# Nanobody mutations at an interface with an FMN reductase

The target was NADPH-dependent FMN reductase from Eubacterium.

Target sequence: MKIVAIMGSHRSHHNTAGALDYFLECLGAPAVNRIDINQVNIKPCIACEYCAKHPGECVQQDDMTALYPEIMAADLIIMAAPVYFSAFPAKLKNFIDRGQVFFNLANKENVNPKKVAIIALGGARAYDDQFVSVYATMRWYQNDLKASPAGAVEIPNTDRIPFEENEEAKARLKKLADRVYP

Starting nanobody, numbered sequentially along the chain: QVQLVESGGSLVQPGGSLRLSCAASGRTSRINGMGWFRQAPGKEREFVAAIILSDGSTNYADSAKGRFTLSRDNTKNTVYLQMNSLKPDDTAVYYCAARNNTIKGNSESFYHYWGQGTQVTVSS

Co-folded model of the target and the binder:
């Protein structure tokens, strides 16, 4: 089973990384390709339409270039991210937008069917629609990748209850991990 | 949660040899690759050599190819860099690094854990 895990926060060693680390520990999988979005250098999509004319290729050669085949070949994608202003952090959105390559693929033969697990975090107390942009964004991203939802864990209120102290969130992460990698 | 400790850095004469080692400890079960980078004074850190731990495959920067050999000791979570035919241009701090992925390429951006470095000086 090929697993790609995205640590989607701009901060290292904080609530998002902690939640992802805990989830991966519960998962117990021997081989996970982890990508920390704050460590990689991925330029934004510039809407140039190069990948429409050259399927499977982006004109920009950067750290995203090596990630395309890993994302296509994955059986499970784990997306861990906070919301910044109710949306994905800017660097994670660069990564998502470079998925225009997947939308423009001539065929999907090299795209493995996969599941996507989502770990969404927010600093504010829980409110309606706190994470709606995450699901709206990931729905289209999943469609381009032969992906279906494996489930999601939402972790609000991290400004008051840090993840390390949140036993309810840990229990929900463990349940999700046991479901996606029995 | 992974700690990397380098050793073996020393002063040597041009043409000499040196063997660096890097021991990994802590939560090592998720490490998929290990490698060496170096940084000379006033220069950016650059790739030297890497090994994929699952299959033992190695790759080298052009500057190291034919002179340096990367190997591992499976029983001790340790990698070694054998450096032969050393030149003054090899003078640098050598860093061990470990990664939780097998993404193709030698970008330091894909490495999650770093040692403190060991000094190698090649001078007459």

All structures and effects on binding were computed with a model, and none was measured.

## CDR3 and the neighbouring CDR1 loop

The first mutant was I103Y+S107A. In the nanobody's CDR3, Ile103 had rested against target Ile35, Ala66 and Leu67, while Ser107 had grazed target Asp63. Predicted binding was far weaker than for the starting design, and no reliable pose emerged. Tyrosine may have been too bulky for that hydrophobic patch, although the two mutations were not separated.

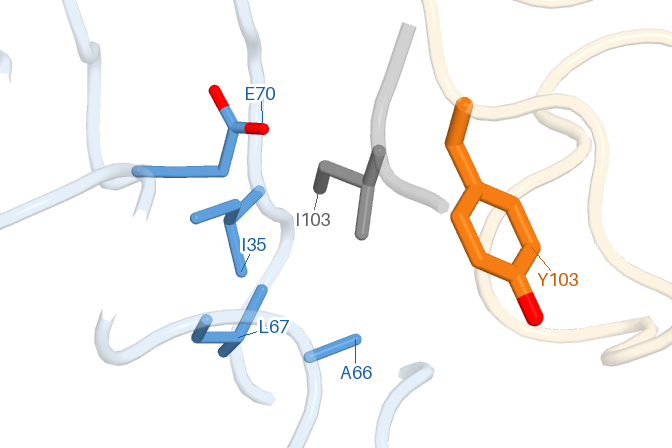
I103Y overlaid on the earlier pose near target Ile35, Ala66 and Leu67, with the old side chain gray, the new one orange and target residues blue. Throughout, dashed lines are the polar contacts of just the one model drawn; the text follows the consensus of the predictions, so the two can differ.

N32D+S109D replaced Asn32, which had lightly touched target residues Pro30 to Asn33, and Ser109, which had contacted target Val40 and hydrogen-bonded to Asp63 and the Gln39 backbone. The modelled interface deteriorated sharply. No contacts could be assigned, but repulsion between the new Asp109 and target Asp63 was a plausible contributor.

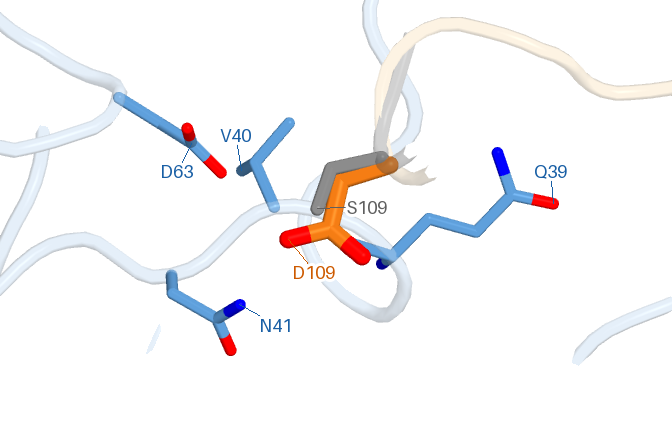
S109D overlaid on the earlier pose beside target Gln39, Val40, Asn41 and Asp63.

N32S+S107T altered two peripheral residues, Asn32 beside target Pro30 to Asn33 and Ser107 beside target Asp63. This mutant was a better predicted binder and became the current lead. Ser32 made no persistent contact, Thr107 still grazed Asp63, and nanobody Ser109 gained a hydrogen bond to target Asn41. The benefit may therefore have come indirectly, through the seating of CDR3.

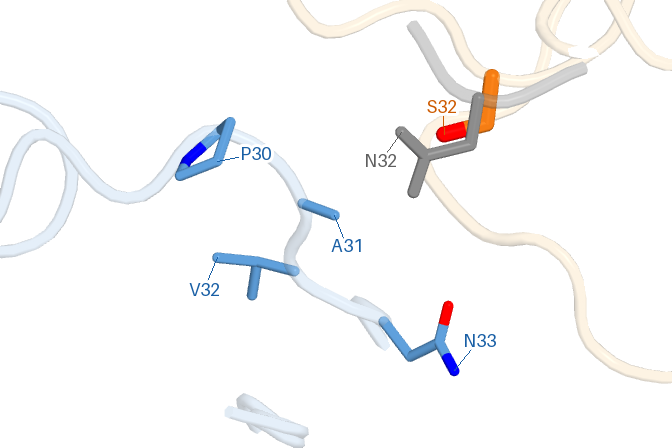
N32S beside target Pro30, Ala31, Val32 and Asn33.

## Around target Arg34 and the adjoining helices

N100D changed a CDR3 asparagine whose backbone had hydrogen-bonded to that of target Arg34. The mutation was predicted to stabilize the complex and was carried forward. Asp100 kept the backbone bond and also lay against Arg34, while nanobody Arg30 gained a salt bridge to target Asp21. A negative charge probably suited a site so near these arginines.

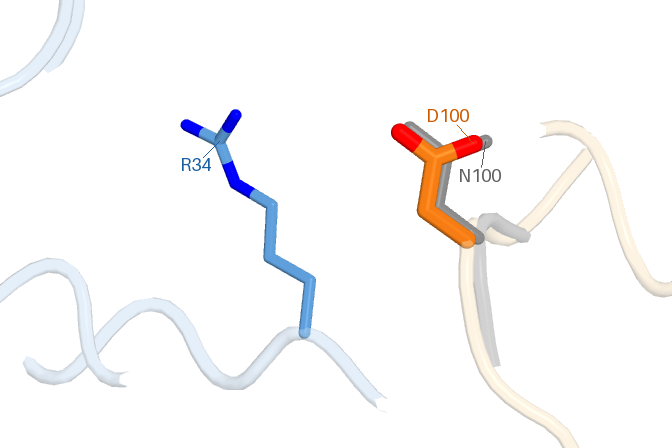
N100D next to target Arg34.

In S109E+F110Y, the original serine had touched target Val40 and hydrogen-bonded to Asn41 and Asp63, and the phenylalanine had nestled among target Val40, Asp63, Ala66 and Leu67. By the score, the pair was far inferior to the current lead, and its placement was uncertain. Either an acid near Asp63 or a hydroxyl in a largely nonpolar site could have been responsible.

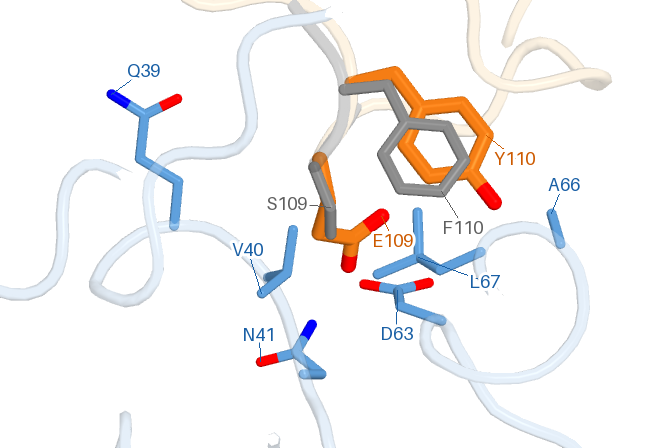
S109E+F110Y overlaid on the earlier pose near target Val40, Asp63, Ala66 and Leu67.

D100R+K104G removed the aspartate lying against target Arg34 and a lysine that had brushed target Ala66. Predicted binding became much weaker, with no dependable pose. Arg100 would be expected to repel target Arg34, and glycine may also have loosened the loop.

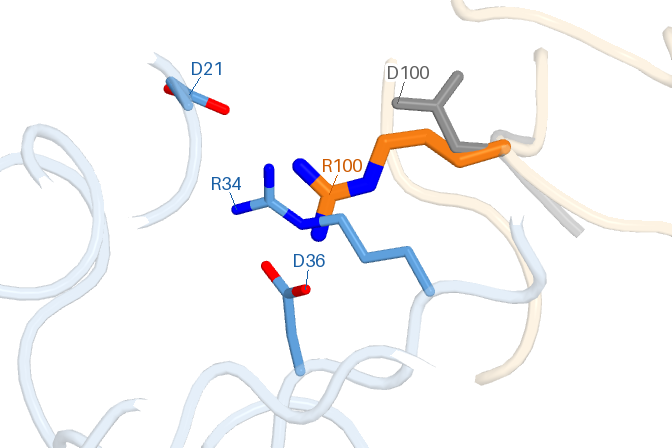
D100R overlaid on the earlier pose with target Asp21, Arg34 and Asp36.

S29M enlarged a CDR1 residue in marginal contact with target Pro30. The result was a poorer predicted binder. Met29 touched Pro30 no more firmly, while nanobody Arg30 traded its salt bridge with target Asp21 for a hydrogen bond to the Leu24 backbone. Losing that bridge apparently outweighed any relief from Arg30 also moving away from the like charge of target Arg34.

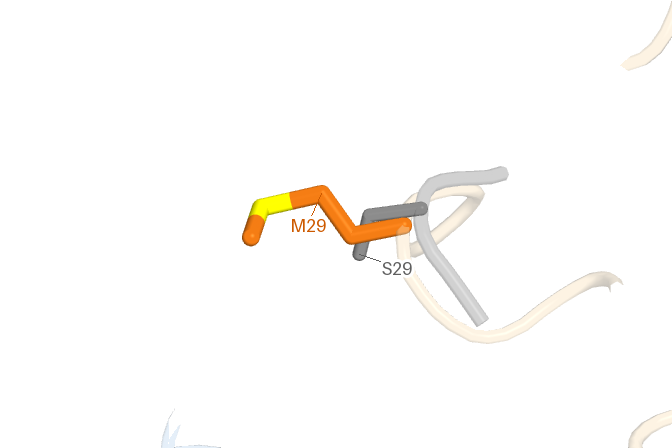
S29M, with no target residue near enough to be shown.

R27Y+N101G replaced Arg27, by then only grazing target Glu25, and Asn101, which had lain against target Asn33 and hydrogen-bonded to the Arg34 backbone. Together they were predicted to destabilize the complex greatly. The model found no convincing pose, perhaps because glycine removed a side chain that held CDR3 along the target strand.

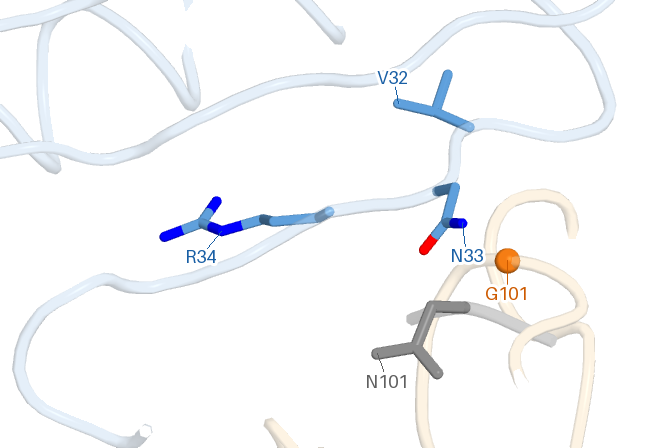
N101G beside target Val32, Asn33 and Arg34.

S29G+D100E shortened the serine near target Pro30 and lengthened the acid resting on target Arg34. The modelled interface improved, and both mutations entered the current lead. Gly29 had no lasting contact, whereas Glu100 retained the aspartate's interactions and added a salt bridge to Arg34. The longer reach probably helped the charges pair, though a contribution from glycine could not be excluded.

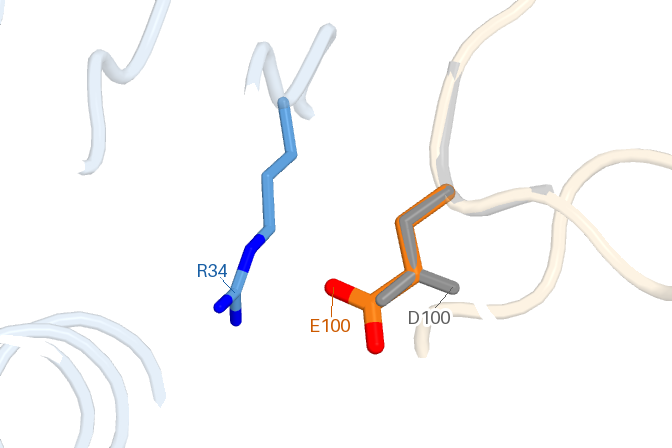
D100E alongside target Arg34.

## Polar contacts at the rim

S109G removed the side chain that had touched target Val40 and hydrogen-bonded to Asn41 and Asp63. Predicted binding was essentially unchanged, so the current lead kept serine. Gly109 only skimmed target Gln39 and Val40, and nanobody Phe110 lost contact with Asp63. However, nanobody Thr107 now hydrogen-bonded to Asp63, and Ile103 reached target Asn33 and Glu70, which may have compensated.

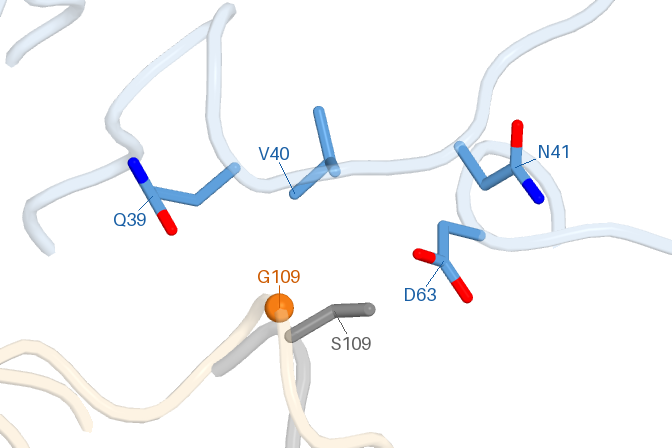
S109G near target Gln39, Val40, Asn41 and Asp63.

R30Y+E100V replaced Arg30, which had paired with target Asp21 and leaned on Leu24, and Glu100, the partner of target Arg34. This was a far poorer predicted binder and could not be placed reliably. Neither new side chain could form a salt bridge, a likely cost even though repulsion between nanobody Arg30 and target Arg34 was removed.

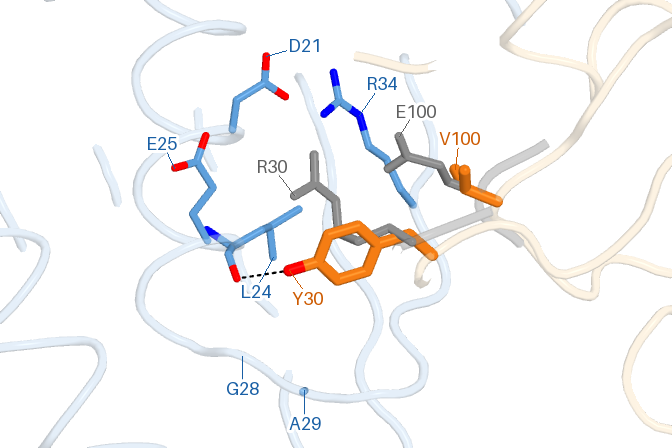
R30Y+E100V with target Asp21, Leu24, Glu25 and Arg34.

F110P+H112R changed the ring seated against target Val40, Asp63, Ala66 and Leu67, along with a histidine that had contacted target Arg34 and Asp36 and hydrogen-bonded to the Arg34 backbone. The modelled interface deteriorated severely, leaving no trustworthy pose. Proline may have sacrificed packing and distorted the loop, while arginine would have brought positive charge toward Arg34.

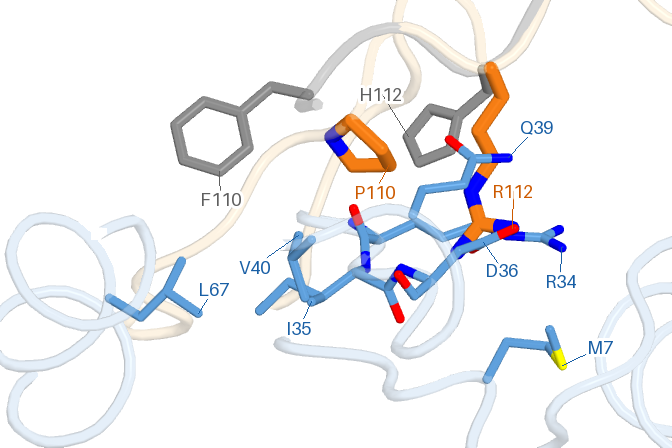
F110P+H112R overlaid on the earlier pose near target Arg34, Asp36, Val40 and Leu67.

E100W exchanged the glutamate paired with target Arg34 for a large aromatic residue. It was inferior by the score. Trp100 preserved the backbone bond and lay against target Leu24 and Arg34, but the salt bridge was gone, as was that between nanobody Arg30 and target Asp21. Added nonpolar contact seemed not to repay the lost charge pairing.

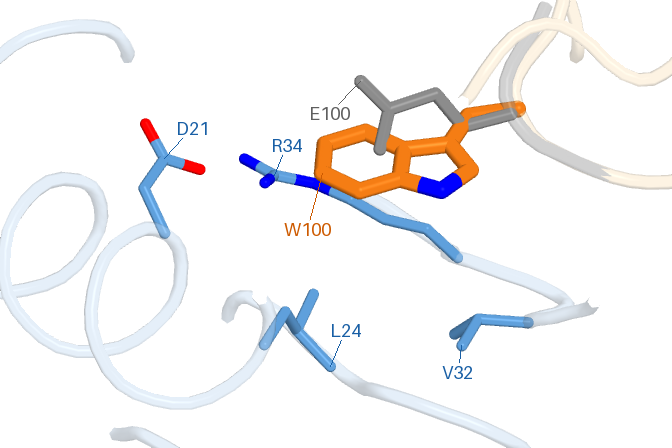
E100W among target Asp21, Leu24, Val32 and Arg34.

S109R put a positive charge where serine had hydrogen-bonded to target Asn41 and Asp63. The predicted stability of the complex stayed about the same, and the mutation was not retained. Arg109 lay against target Val40, Asn41 and Asp63 and formed a salt bridge with the last. That bridge may simply have offset the lost hydrogen bonds.

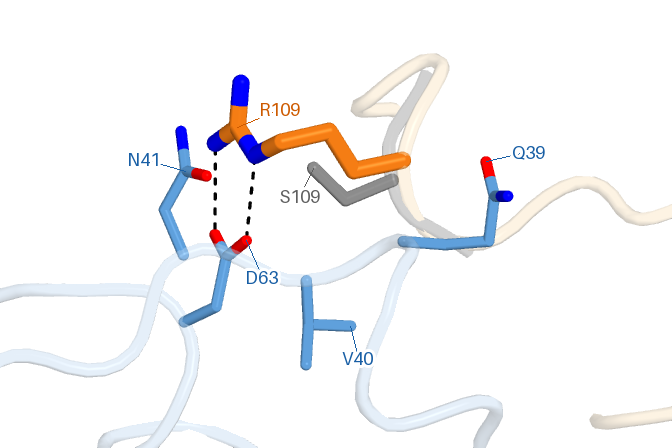
S109R beside target Gln39, Val40, Asn41 and Asp63.

## The hydrophobic patch and its borders

I103K introduced a charge where isoleucine had met target Ile35, Ala66 and Leu67. This mutation alone made predicted binding far weaker. No reliable pose remained, probably because burying a lysine against these nonpolar side chains was too costly.

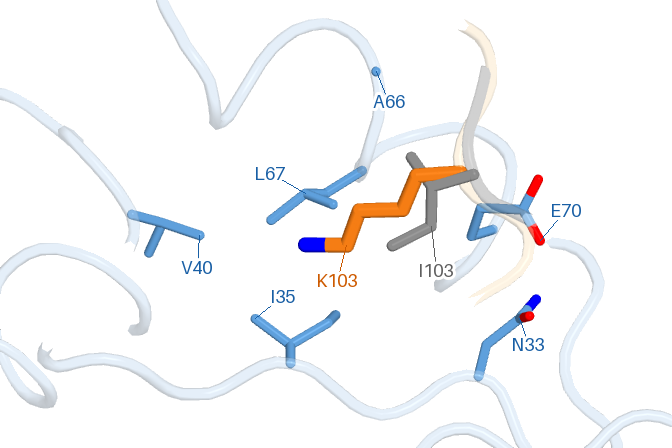
I103K overlaid on the earlier pose near target Ile35, Ala66, Leu67 and Glu70.

F110L+H112T reduced two side chains, Phe110 against target Val40, Asp63, Ala66 and Leu67, and His112 against target Arg34 and Asp36. The mutant proved far inferior by the score and had no well-defined placement. The smaller residues may have left gaps where the rings had been, although their separate effects were unknown.

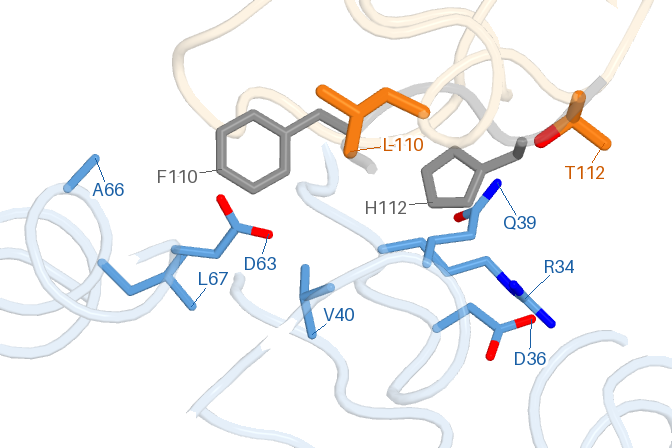
F110L+H112T with target Arg34, Asp36, Val40, Ala66 and Leu67.

E100F+S109F placed phenylalanines where glutamate had paired with target Arg34 and serine had bonded to target Asn41 and Asp63. A large destabilization of the complex was predicted, and contacts could not be assigned. The loss of polar partners at both sites, perhaps with crowding by the rings, offered a likely explanation.

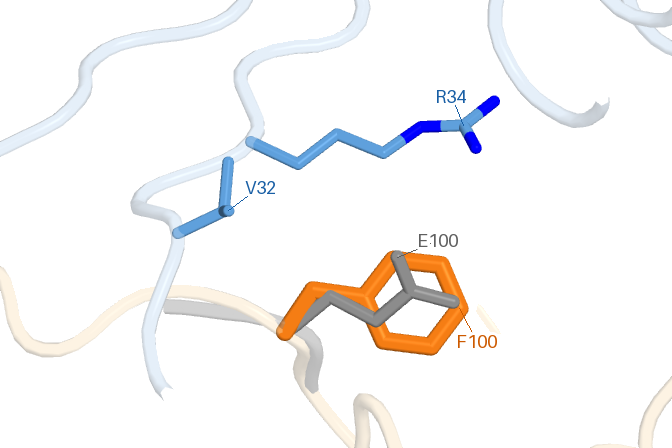
E100F overlaid on the earlier pose beside target Val32 and Arg34.

R27K+I103Q altered Arg27, which no longer had a steady target contact, and Ile103, which had rested on target Ile35, Ala66 and Leu67. The mutant was a much poorer predicted binder, without a credible pose. Polar glutamine on the hydrophobic patch was the likelier cause, in keeping with I103K.

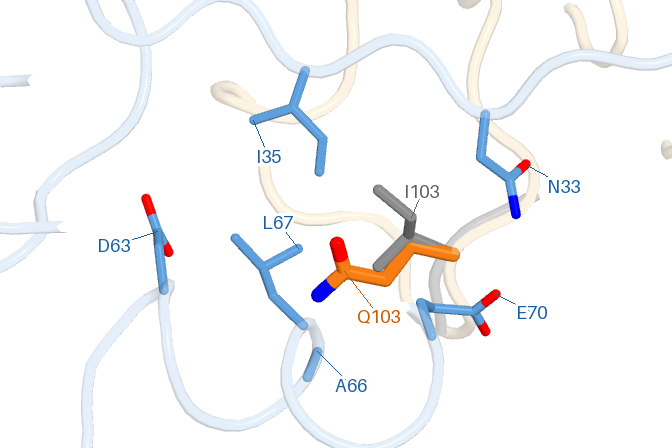
I103Q overlaid on the earlier pose near target Ile35, Ala66 and Leu67.

## The interface as a whole

The best design carried S29G+N32S+N100E+S107T. Its predicted binding was far stronger than that of the starting nanobody, and its interface was modelled with confidence.

Final sequence: QVQLVESGGSLVQPGGSLRLSCAASGRTGRISGMGWFRQAPGKEREFVAAIILSDGSTNYADSAKGRFTLSRDNTKNTVYLQMNSLKPDDTAVYYCAARENTIKGNTESFYHYWGQGTQVTVSS

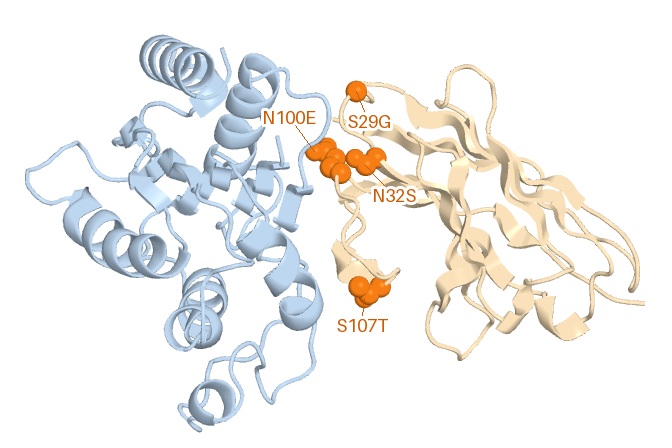
The final complex, with the target pale blue, the nanobody pale orange and side chains differing from the start as orange spheres.

The predictions favored a CDR3 that followed target Asn33 and Arg34 through hydrogen bonds from Glu100, Asn101, Thr102 and His112, and covered the patch around target Ala66 and Leu67 with nonpolar Ile103 and Phe110. They also favored an acid at nanobody position 100 facing target Arg34, with Arg30 paired to target Asp21. Small residues at nanobody positions 29 and 32 and threonine at 107 accompanied gains, while position 109 accepted serine, glycine or arginine.

The predictions disfavored lysine at nanobody position 103, tryptophan at 100 and methionine at 29. Evidence from double mutants alone also argued against tyrosine or glutamine at 103, arginine or other hydrophobic residues at 100, acids or phenylalanine at 109, and replacement of Arg30, Asn101, Phe110 or His112.